# Recognizing the polar surface of a KEOPS complex subunit

A polar protein surface is hard to recognize because its charges and hydrogen-bonding groups are already well served by water. A binder must replace that water with equally suitable partners. The site on this KEOPS complex subunit, from a Candidatus Jordarchaeia archaeon, posed that problem across a helix, a loop and several strands, where acids and lysines lay among small nonpolar patches.

Target sequence: MVQIKASINIECQNQKQAEIITKSLTPDNKPLPENISIDMSFKGREVKIVVECICRIETFISTLDDILASICLTESLISLAER

Starting antibody Fv: VH: QVQLQESGPGLVKPSETLSLTCTVSGGSISGGNDRWGWIRQPPGKGLEWIGSIRSGGITNYNPSLKSRVTISVDTSKNQFSLKMNSMTAADTAVYYCARQKSYYDGGYYYYGTRFFDYWGQGTLVTVSS VL: QSALTQPPSVSGAPGQRVAISCTGSSANDWDDYYTHWYQQLPRTAPKLLIYGNDKRPSGVPDRFSGSQSGTSASLVITGLQPEDEADYFCQSYDIVLTRAVFGTGTKVTVL

Modelled complex:
């Protein structure tokens, strides 16, 4: 069993986008499994996401895919609202 | 209210391994986003974070100590533990266990920082022959 | 290794204002925007005093206040009282390195 860690940095177009992405990524009413930790913050235009787990690599990749999919959806919704 | 209590030997010989246990009462180590940390303080000196653990086993260690530190958790006993190998006189200190909380602003869904809200009373560990 | 820099001591008479600075070596050492503060009375464990720059846990008097700007933070005690004589430590947290860092500590003496 190994501990896996990844850091994701996203540079947004502006601070408002960084804030929206950060606040949209974790619907906090769902507890994470005890073997997974997700931390995130934003500063200026930058979003920082840190994912840690004790899991198989396949589970870690799936967790990352879910996070990235949520970011893609949020970015698309921001783009639509700006039109 | 959560309470933490350190237990273990107060005297360790040089080159031997320190083993401490922290017993948590009034709350559970399992669940939530809390982490459980060890901090030490040499007599008359400052605080040094050793490491932290989450109940699922995720650990983080001070890089300067990482090669000789192991932190573990036993959720069935509501305890977490510190082992530190190769003790020297420089490791003489009061050792504290503490709950490490994440900051959560009620209007945000993210955690940007962590702090220590409840501390044990500390146990002096002396390294001497 | 890395520690946040604090003055070794500050002093004041009862009723006066004292301030304690907490300074990082660079913005990279303080990747997290938040500073936390602890009070350690003689021969006791540290106690959380301020978290998230400026928030007081229940039971901490409002004469304690905190602020943070850039790589510098400040703890202010107004209306200084004899029971405030203690050691004070700041602390930061880096989410990327998953690392807590304490300040060097400041002894407050009430004259």
């Amino acid at each position: 069993m190994v501990q896996i860690k990844a850091s994701i940095n996203i540079e947004c177009q502006n601070q408002k986008q960084a804030e929206i992405i950060t606040k949209s990524l974790t619907p906090d009413n769902k507890p994470l499994p005890e073997n997974i930790s997700i931390d995130m913050s934003f500063k200026g235009r930058e979003v920082k996401i840190v994912v840690e787990c004790i899991c198989r690599i396949e589970t870690f990749i799936s967790t990352l895919d879910d996070i990235l999919a949520s970011i893609c959806l949020t970015e698309s919704l921001i783009s639509l609202a700006e039109r | 209210q959560v309470q933490l209590q350190e237990s273990g030997p107060g005297l360790v010989k040089p080159s031997e391994t320190l083993s401490l246990t922290c017993t948590v009462s009034g709350g559970s180590i399992s669940g939530g986003n809390d982490r459980w940390g060890w901090i030490r303080q040499p007599p008359g000196k400052g605080l040094e974070w050793i490491g932290s653990i989450r109940s699922g086993g995720i650990t983080n260690y001070n890089p300067s100590l990482k090669s000789r530190v192991t932190i573990s958790v036993d959720t069935s006993k509501n305890q977490f533990s510190l082992k530190m190998n190769s003790m020297t006189a420089a490791d003489t200190a009061v050792y504290y266990c503490a709950r490490q909380k994440s900051y959560y602003d009620g209007g945000y869904y993210y955690y940007g920082t962590r702090f220590f809200d409840y501390w044990g009373q500390g146990t002096l560990v002396t390294v001497s022959s | 290794q890395s520690a946040l820099t604090q003055p070794p001591s500050v002093s004041g008479a009862p009723g006066q204002r004292v301030a304690i600075s907490c300074t990082g070596s660079s913005a990279n050492d303080w990747d997290d925007y938040y500073t936390h503060w602890y009070q350690q009375l003689p021969r006791t464990a540290p106690k959380l005093l301020i978290y998230g720059n400026d928030k007081r846990p229940s039971g901490v008097p409002d004469r304690f206040s905190g602020s943070q700007s850039g790589t510098s933070a400040s703890l202010v005690i107004t209306g200084l009282q004899p029971e405030d004589e203690a050691d004070y430590f700041c602390q930061s947290y880096d989410i990327v390195l998953t690392r807590a860092v304490f300040g060097t500590g400041t002894k407050v003496t009430v004259l």

All structures and binding outcomes described here were computed rather than measured. Antibody residues are marked HC (heavy chain) or LC (light chain), and unmarked residues belong to the target. Numbering is sequential along each chain. Each variant was built on, and compared with, the best design up to that point, called the current lead.

## HC S30N + R54D + I58N + Y111W

These mutations were predicted to be strongly deleterious, and no reliable binding pose emerged. In CDR-H2, HC R54 had hydrogen-bonded to the backbone of P33, E34 and I36, while HC I58 had rested against I36, S37, E52 and I54. An aspartate near E34 and a polar replacement for the isoleucine were plausible liabilities, though neither was tested alone.

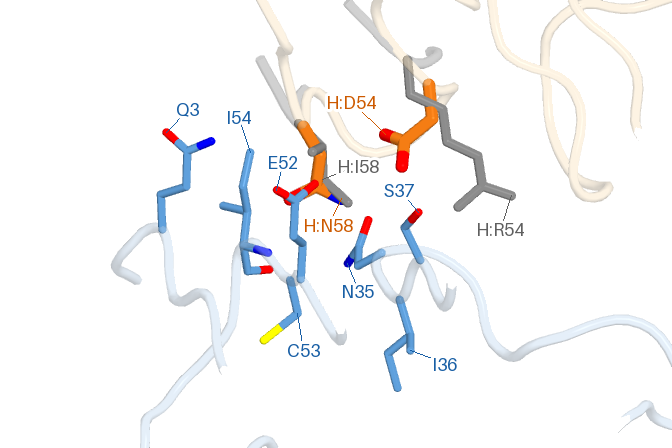
HC I58N and R54D near target I36, S37, E52 and I54, with old side chains gray, new ones orange and target residues blue. Throughout, dashed lines are the polar contacts of just the one model drawn; the description keeps to bonds found in a majority of the models.

## HC S30N + N60Y and LC D31Y

The modelled interaction got weaker. HC Y60 kept the asparagine's hydrogen bond to E52 and added one to S37, but HC R35 lost its salt bridge with E52, perhaps crowded by the ring. HC N30 and LC Y31 only grazed the target.

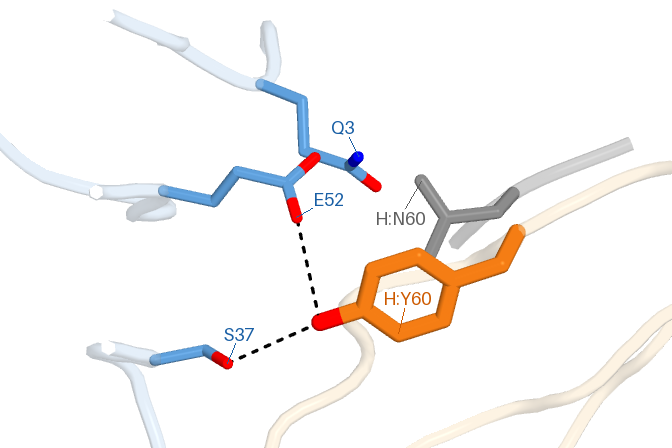
HC N60Y beside target Q3, S37 and E52.

## HC R54K + Y110N

This pair was predicted to be beneficial and became the current lead. Lysine preserved the positive charge at HC 54 but hydrogen-bonded only to the E34 backbone. In CDR-H3, HC N110 traded the tyrosine's packing against T22, K23 and M40 for glancing contacts. These reduced contacts did not explain the gain.

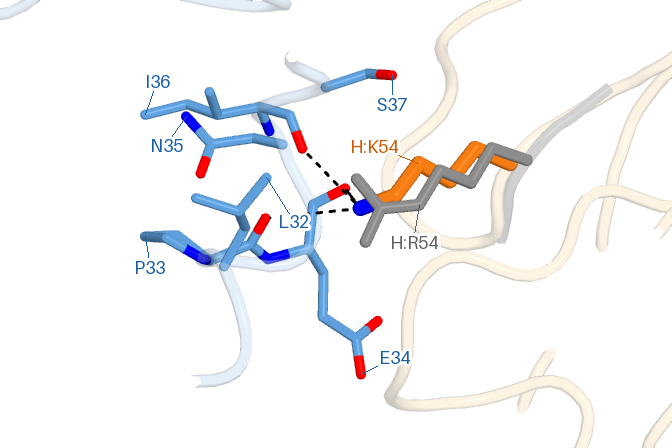
HC R54K beside target P33, E34 and I36.

## HC R35F + G107H

The predicted effect was neutral, and the lead was retained. In CDR-H1, HC F35 lay against S37, giving up the arginine's hydrogen bond there and its salt bridge with E52. HC R114 picked up a hydrogen bond to S37, possibly compensating, while HC H107 made no lasting contact.

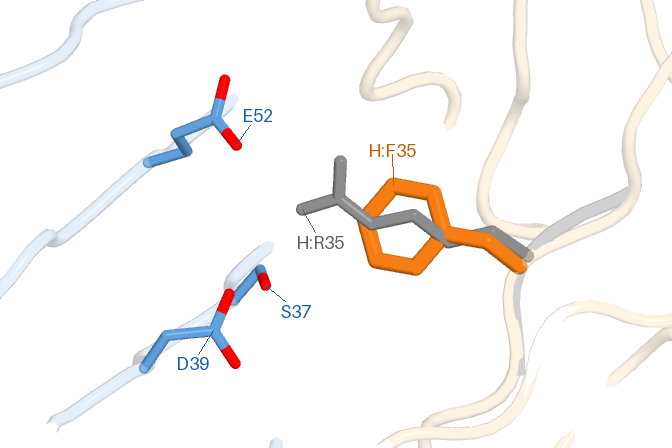
HC R35F near target S37, D39 and E52.

## HC Y111S + G112S

The modelled interaction was essentially unchanged, so neither mutation was adopted. The backbone hydrogen bond with M40 passed from HC 112 to HC 111, and the tyrosine's contact with S41 was lost. Such bonds need no particular side chain, which may have let the loop adjust at little cost.

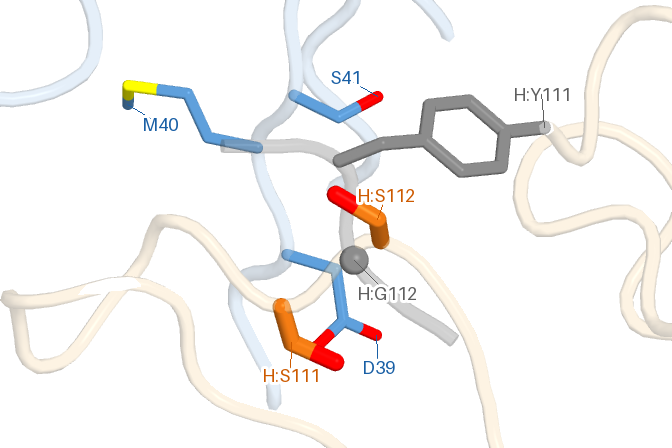
HC Y111S and G112S near target D39, M40 and S41, with the old binder superposed on the new pose.

## HC G107H + Y111S + G112S

Together, these mutations strengthened the modelled interaction, giving a new lead. HC H107 lay against K23 and hydrogen-bonded to its backbone, where glycine had hardly reached. HC S111 moved from S41 to D39, and the backbone bond with M40 now came from HC Y109 rather than HC 112. All three mutations had appeared in neutral variants, suggesting that their value depended on the loop's overall conformation.

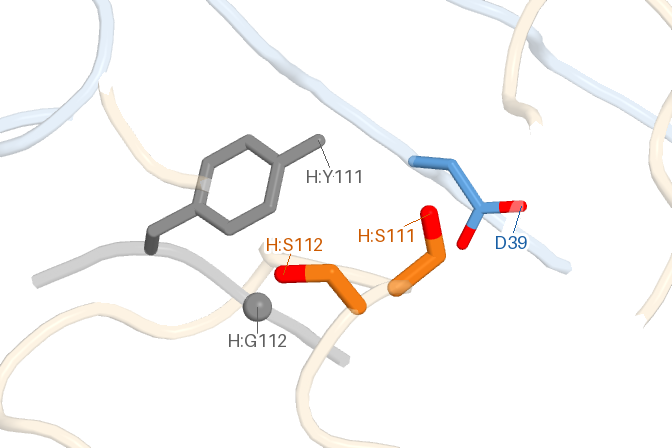
HC Y111S and G112S near target D39, with the old binder superposed on the new pose.

## HC G32D + N33L and LC I95V

This variant was predicted to be deleterious. HC D32 brought a negative charge close to E34, and HC L33 lost the asparagine's light contact with the P31–P33 loop. LC I95 had fitted against D39, M40, S41 and V50, whereas the shorter valine only skimmed the surface. Repulsion and looser packing may both have contributed.

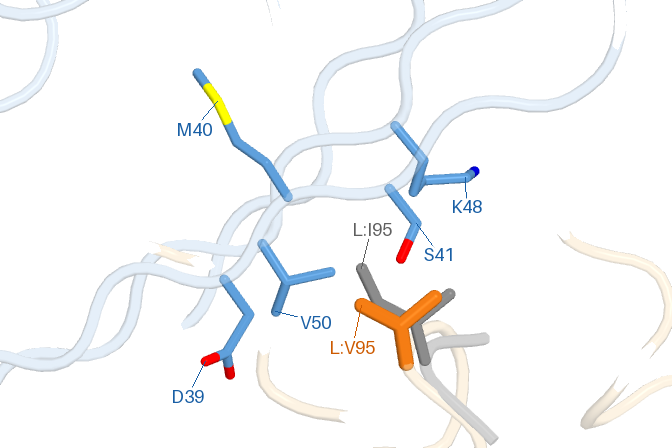
LC I95V near target D39, M40, S41 and V50.

## HC G32R + S55D + Y108F + Y109F

Predicted binding weakened. HC S55D replaced a hydrogen bond to E34 with a like charge beside it, and HC R32 merely brushed P31. Both phenylalanines kept most of the tyrosines' packing, although HC F108 lost the hydrogen bond to K30. Repulsion at E34 was a likely contributor.

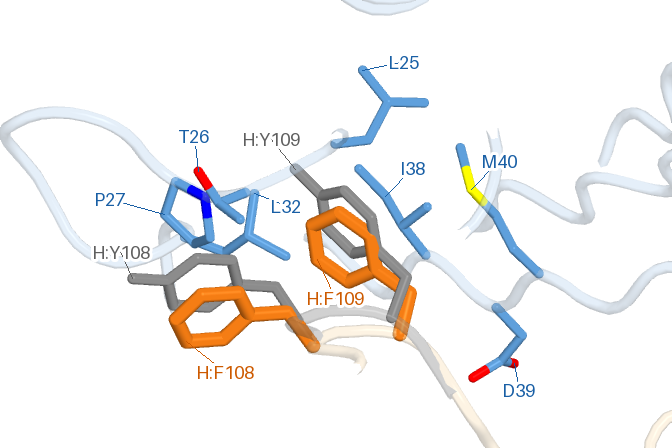
HC Y108F and Y109F near target T26, P27, I38 and M40.

## HC N33P + S55D + R114H and LC V96L

The prediction was strongly deleterious, with no dependable model of the complex. HC R114 had formed a salt bridge with D39, which a shorter, mostly uncharged histidine would struggle to maintain. The variant also put an acid at the position facing E34, constrained CDR-H1 with proline and enlarged LC V96, which had touched K48. No single cause could be assigned.

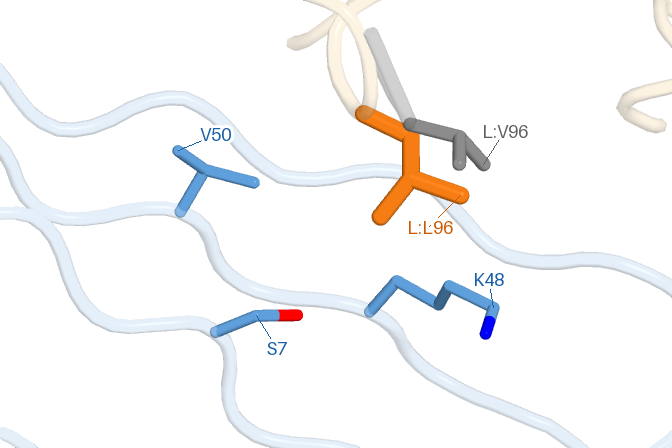
LC V96L near target S7, K48 and V50.

## HC G57A + S102P and LC Y33L

The modelled interaction became much weaker. HC A57 stayed as marginal to Q3 and I54 as the glycine, and LC L33 gained contact with K43. HC P102 did not engage the target, yet HC Y108 lost its packing against T26 and P27, despite new salt bridges elsewhere. Proline may have distorted CDR-H3 from a distance.

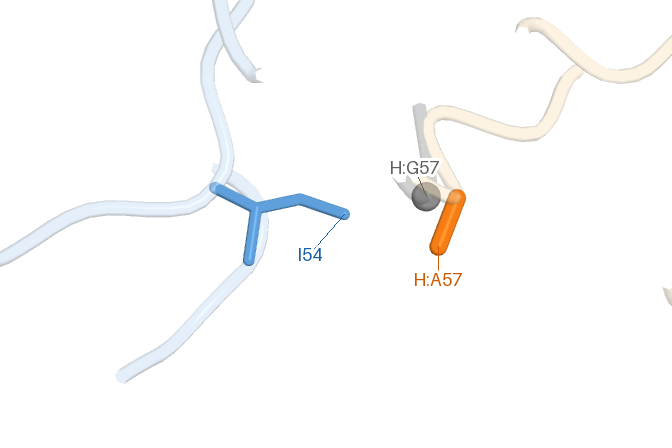
HC G57A near target I54.

## HC G57A + G106S and LC W30E

These mutations were predicted to be deleterious, and the pose shifted. LC W30 had spread across S41, F42, K43 and K48, but glutamate kept only the K43 contact. HC S106 made no steady contact, HC A57 remained peripheral, and HC H107 left K23. An acid near two lysines apparently did not offset these losses.

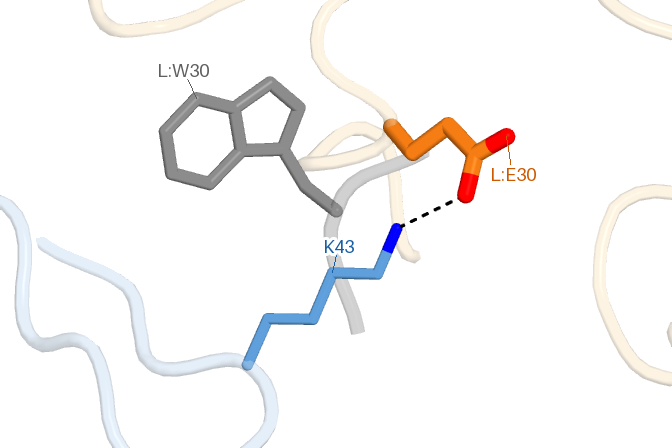
LC W30E beside target K43, with the old binder superposed on the new pose.

## HC R35F + G106S + T113S

This combination was predicted to be neutral and was not kept. HC F35 again exchanged a hydrogen bond to S37 for packing, while neither serine engaged the target appreciably. In a shifted pose, HC Y104 reached T26 as HC Y108 withdrew from T26 and P27, an apparently even trade.

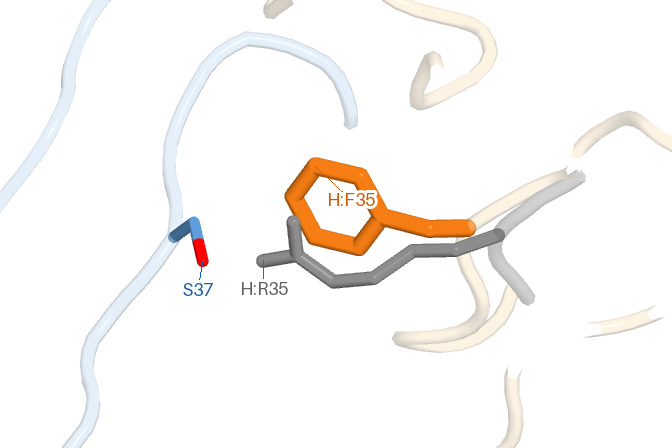
HC R35F beside target S37.

## HC N33P + R35V + I58D

A strongly deleterious effect was predicted, and no credible pose was found. HC I58 had covered N35–S37 and E52–I54. Aspartate there would put a charge against nonpolar atoms and close to E52. The CDR-H1 proline and the loss of the HC R35 bond to S37 could also have mattered.

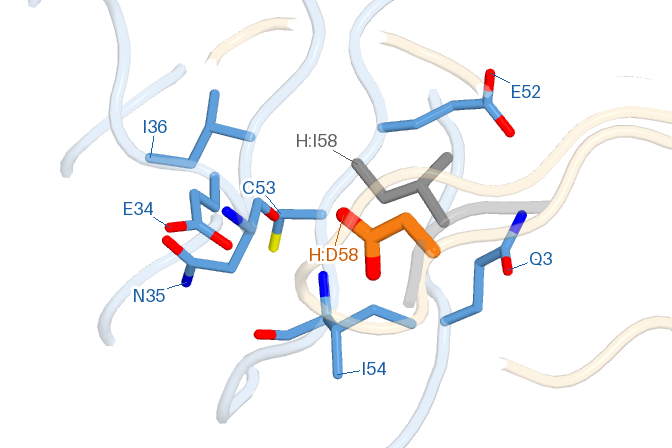
HC I58D near target I36, E52 and I54, with the variant superposed on the earlier design's pose.

## HC G32S + Y109I + S111Y

Modelled binding fell sharply. HC Y109 had contacted L25–P27 and I38–M40 and made the backbone bond with M40, whereas isoleucine held none of these contacts. HC Y111 only grazed D39, and HC S32 stayed at the margin of E34. The loop apparently lost an anchor without finding another.

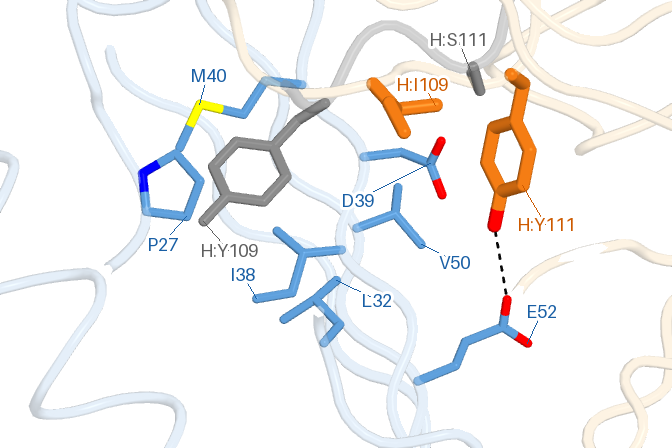
HC Y109I and S111Y near target P27, I38, D39 and M40.

## HC R35F + D105G + Y108G + Y109G

This variant was predicted to be beneficial and became the lead. None of the new glycines held the target, so the extensive contacts of both tyrosines vanished. However, HC Y104 now covered T26, P27 and M40, and HC S112 supplied the backbone bond with M40. HC F35 rested on S37, and HC N33 engaged K30–L32. The flexible glycines may have allowed a rearrangement that the isoleucine variant did not, although no mutation was isolated.

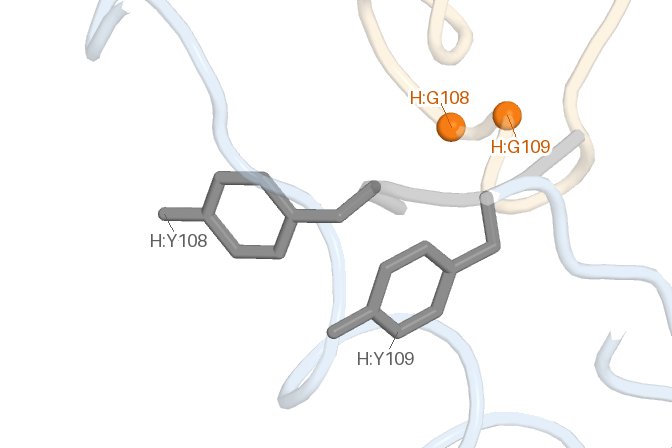
HC Y108G and Y109G, with the old binder superposed on the new pose and no target residue close enough to be drawn.

## HC G31Y + I58K + N60K

These mutations were predicted to be strongly deleterious, leaving no trustworthy pose. HC I58 had supplied broad packing and HC N60 a hydrogen bond to E52. Two lysines might seem suited to that glutamate, but partly burying them would be costly. Tyrosine also added bulk at HC 31, near E34.

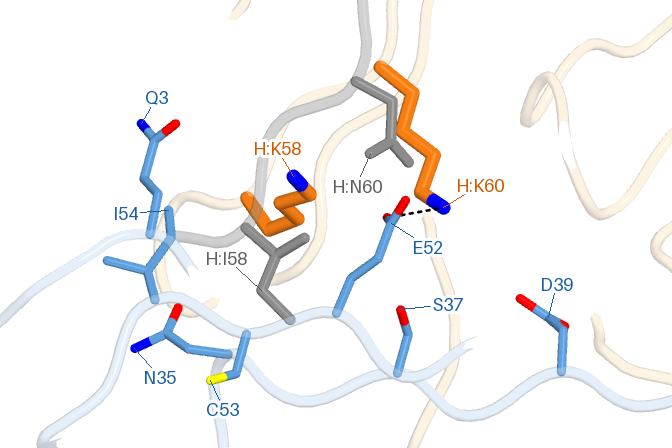
HC I58K and N60K near target S37, E52 and I54.

## What the target wants from a binder

The best design carried HC R35F + R54K + D105G + G107H + Y108G + Y109G + Y110N + Y111S + G112S, with the LC unchanged. It had a confidently modelled interface and was predicted to bind far more strongly than the starting antibody.

Final design: VH: QVQLQESGPGLVKPSETLSLTCTVSGGSISGGNDFWGWIRQPPGKGLEWIGSIKSGGITNYNPSLKSRVTISVDTSKNQFSLKMNSMTAADTAVYYCARQKSYYGGHGGNSSTRFFDYWGQGTLVTVSS VL: QSALTQPPSVSGAPGQRVAISCTGSSANDWDDYYTHWYQQLPRTAPKLLIYGNDKRPSGVPDRFSGSQSGTSASLVITGLQPEDEADYFCQSYDIVLTRAVFGTGTKVTVL

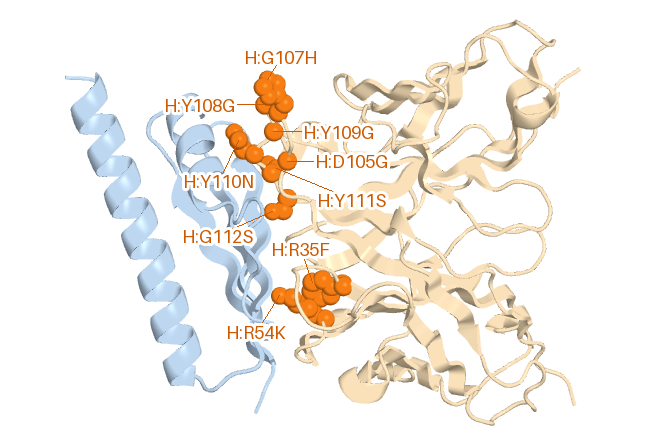
The final complex, with the target pale blue, the binder pale orange and side chains that differ from the start as orange spheres.

The predictions favored a CDR-H2 with a positive side chain at HC 54 and a hydroxyl at HC 55 near E34, a nonpolar residue at HC 58 over I36 and S37, and a small amide at HC 60 for E52. In CDR-H1, HC N33 bonded to the target's loop backbone, and HC 35 accommodated phenylalanine.

In CDR-H3, they favored an aromatic ring against T26, P27 and M40, a backbone bond with M40, and HC R114 paired with D39. Which residues supplied the ring and the backbone bond could change, and the best loop had small, flexible residues between HC Y104 and HC S112. LC I95 covered M40 and V50, LC V96 and LC T98 hydrogen-bonded to K5, and LC D29 paired with K43.

The predictions disfavored variants with acids beside E34, polar or charged residues at HC 58, prolines at HC 33 or HC 102, or smaller side chains at LC 30 or LC 95. Because mutations always came in groups, each of these cautions remained an inference.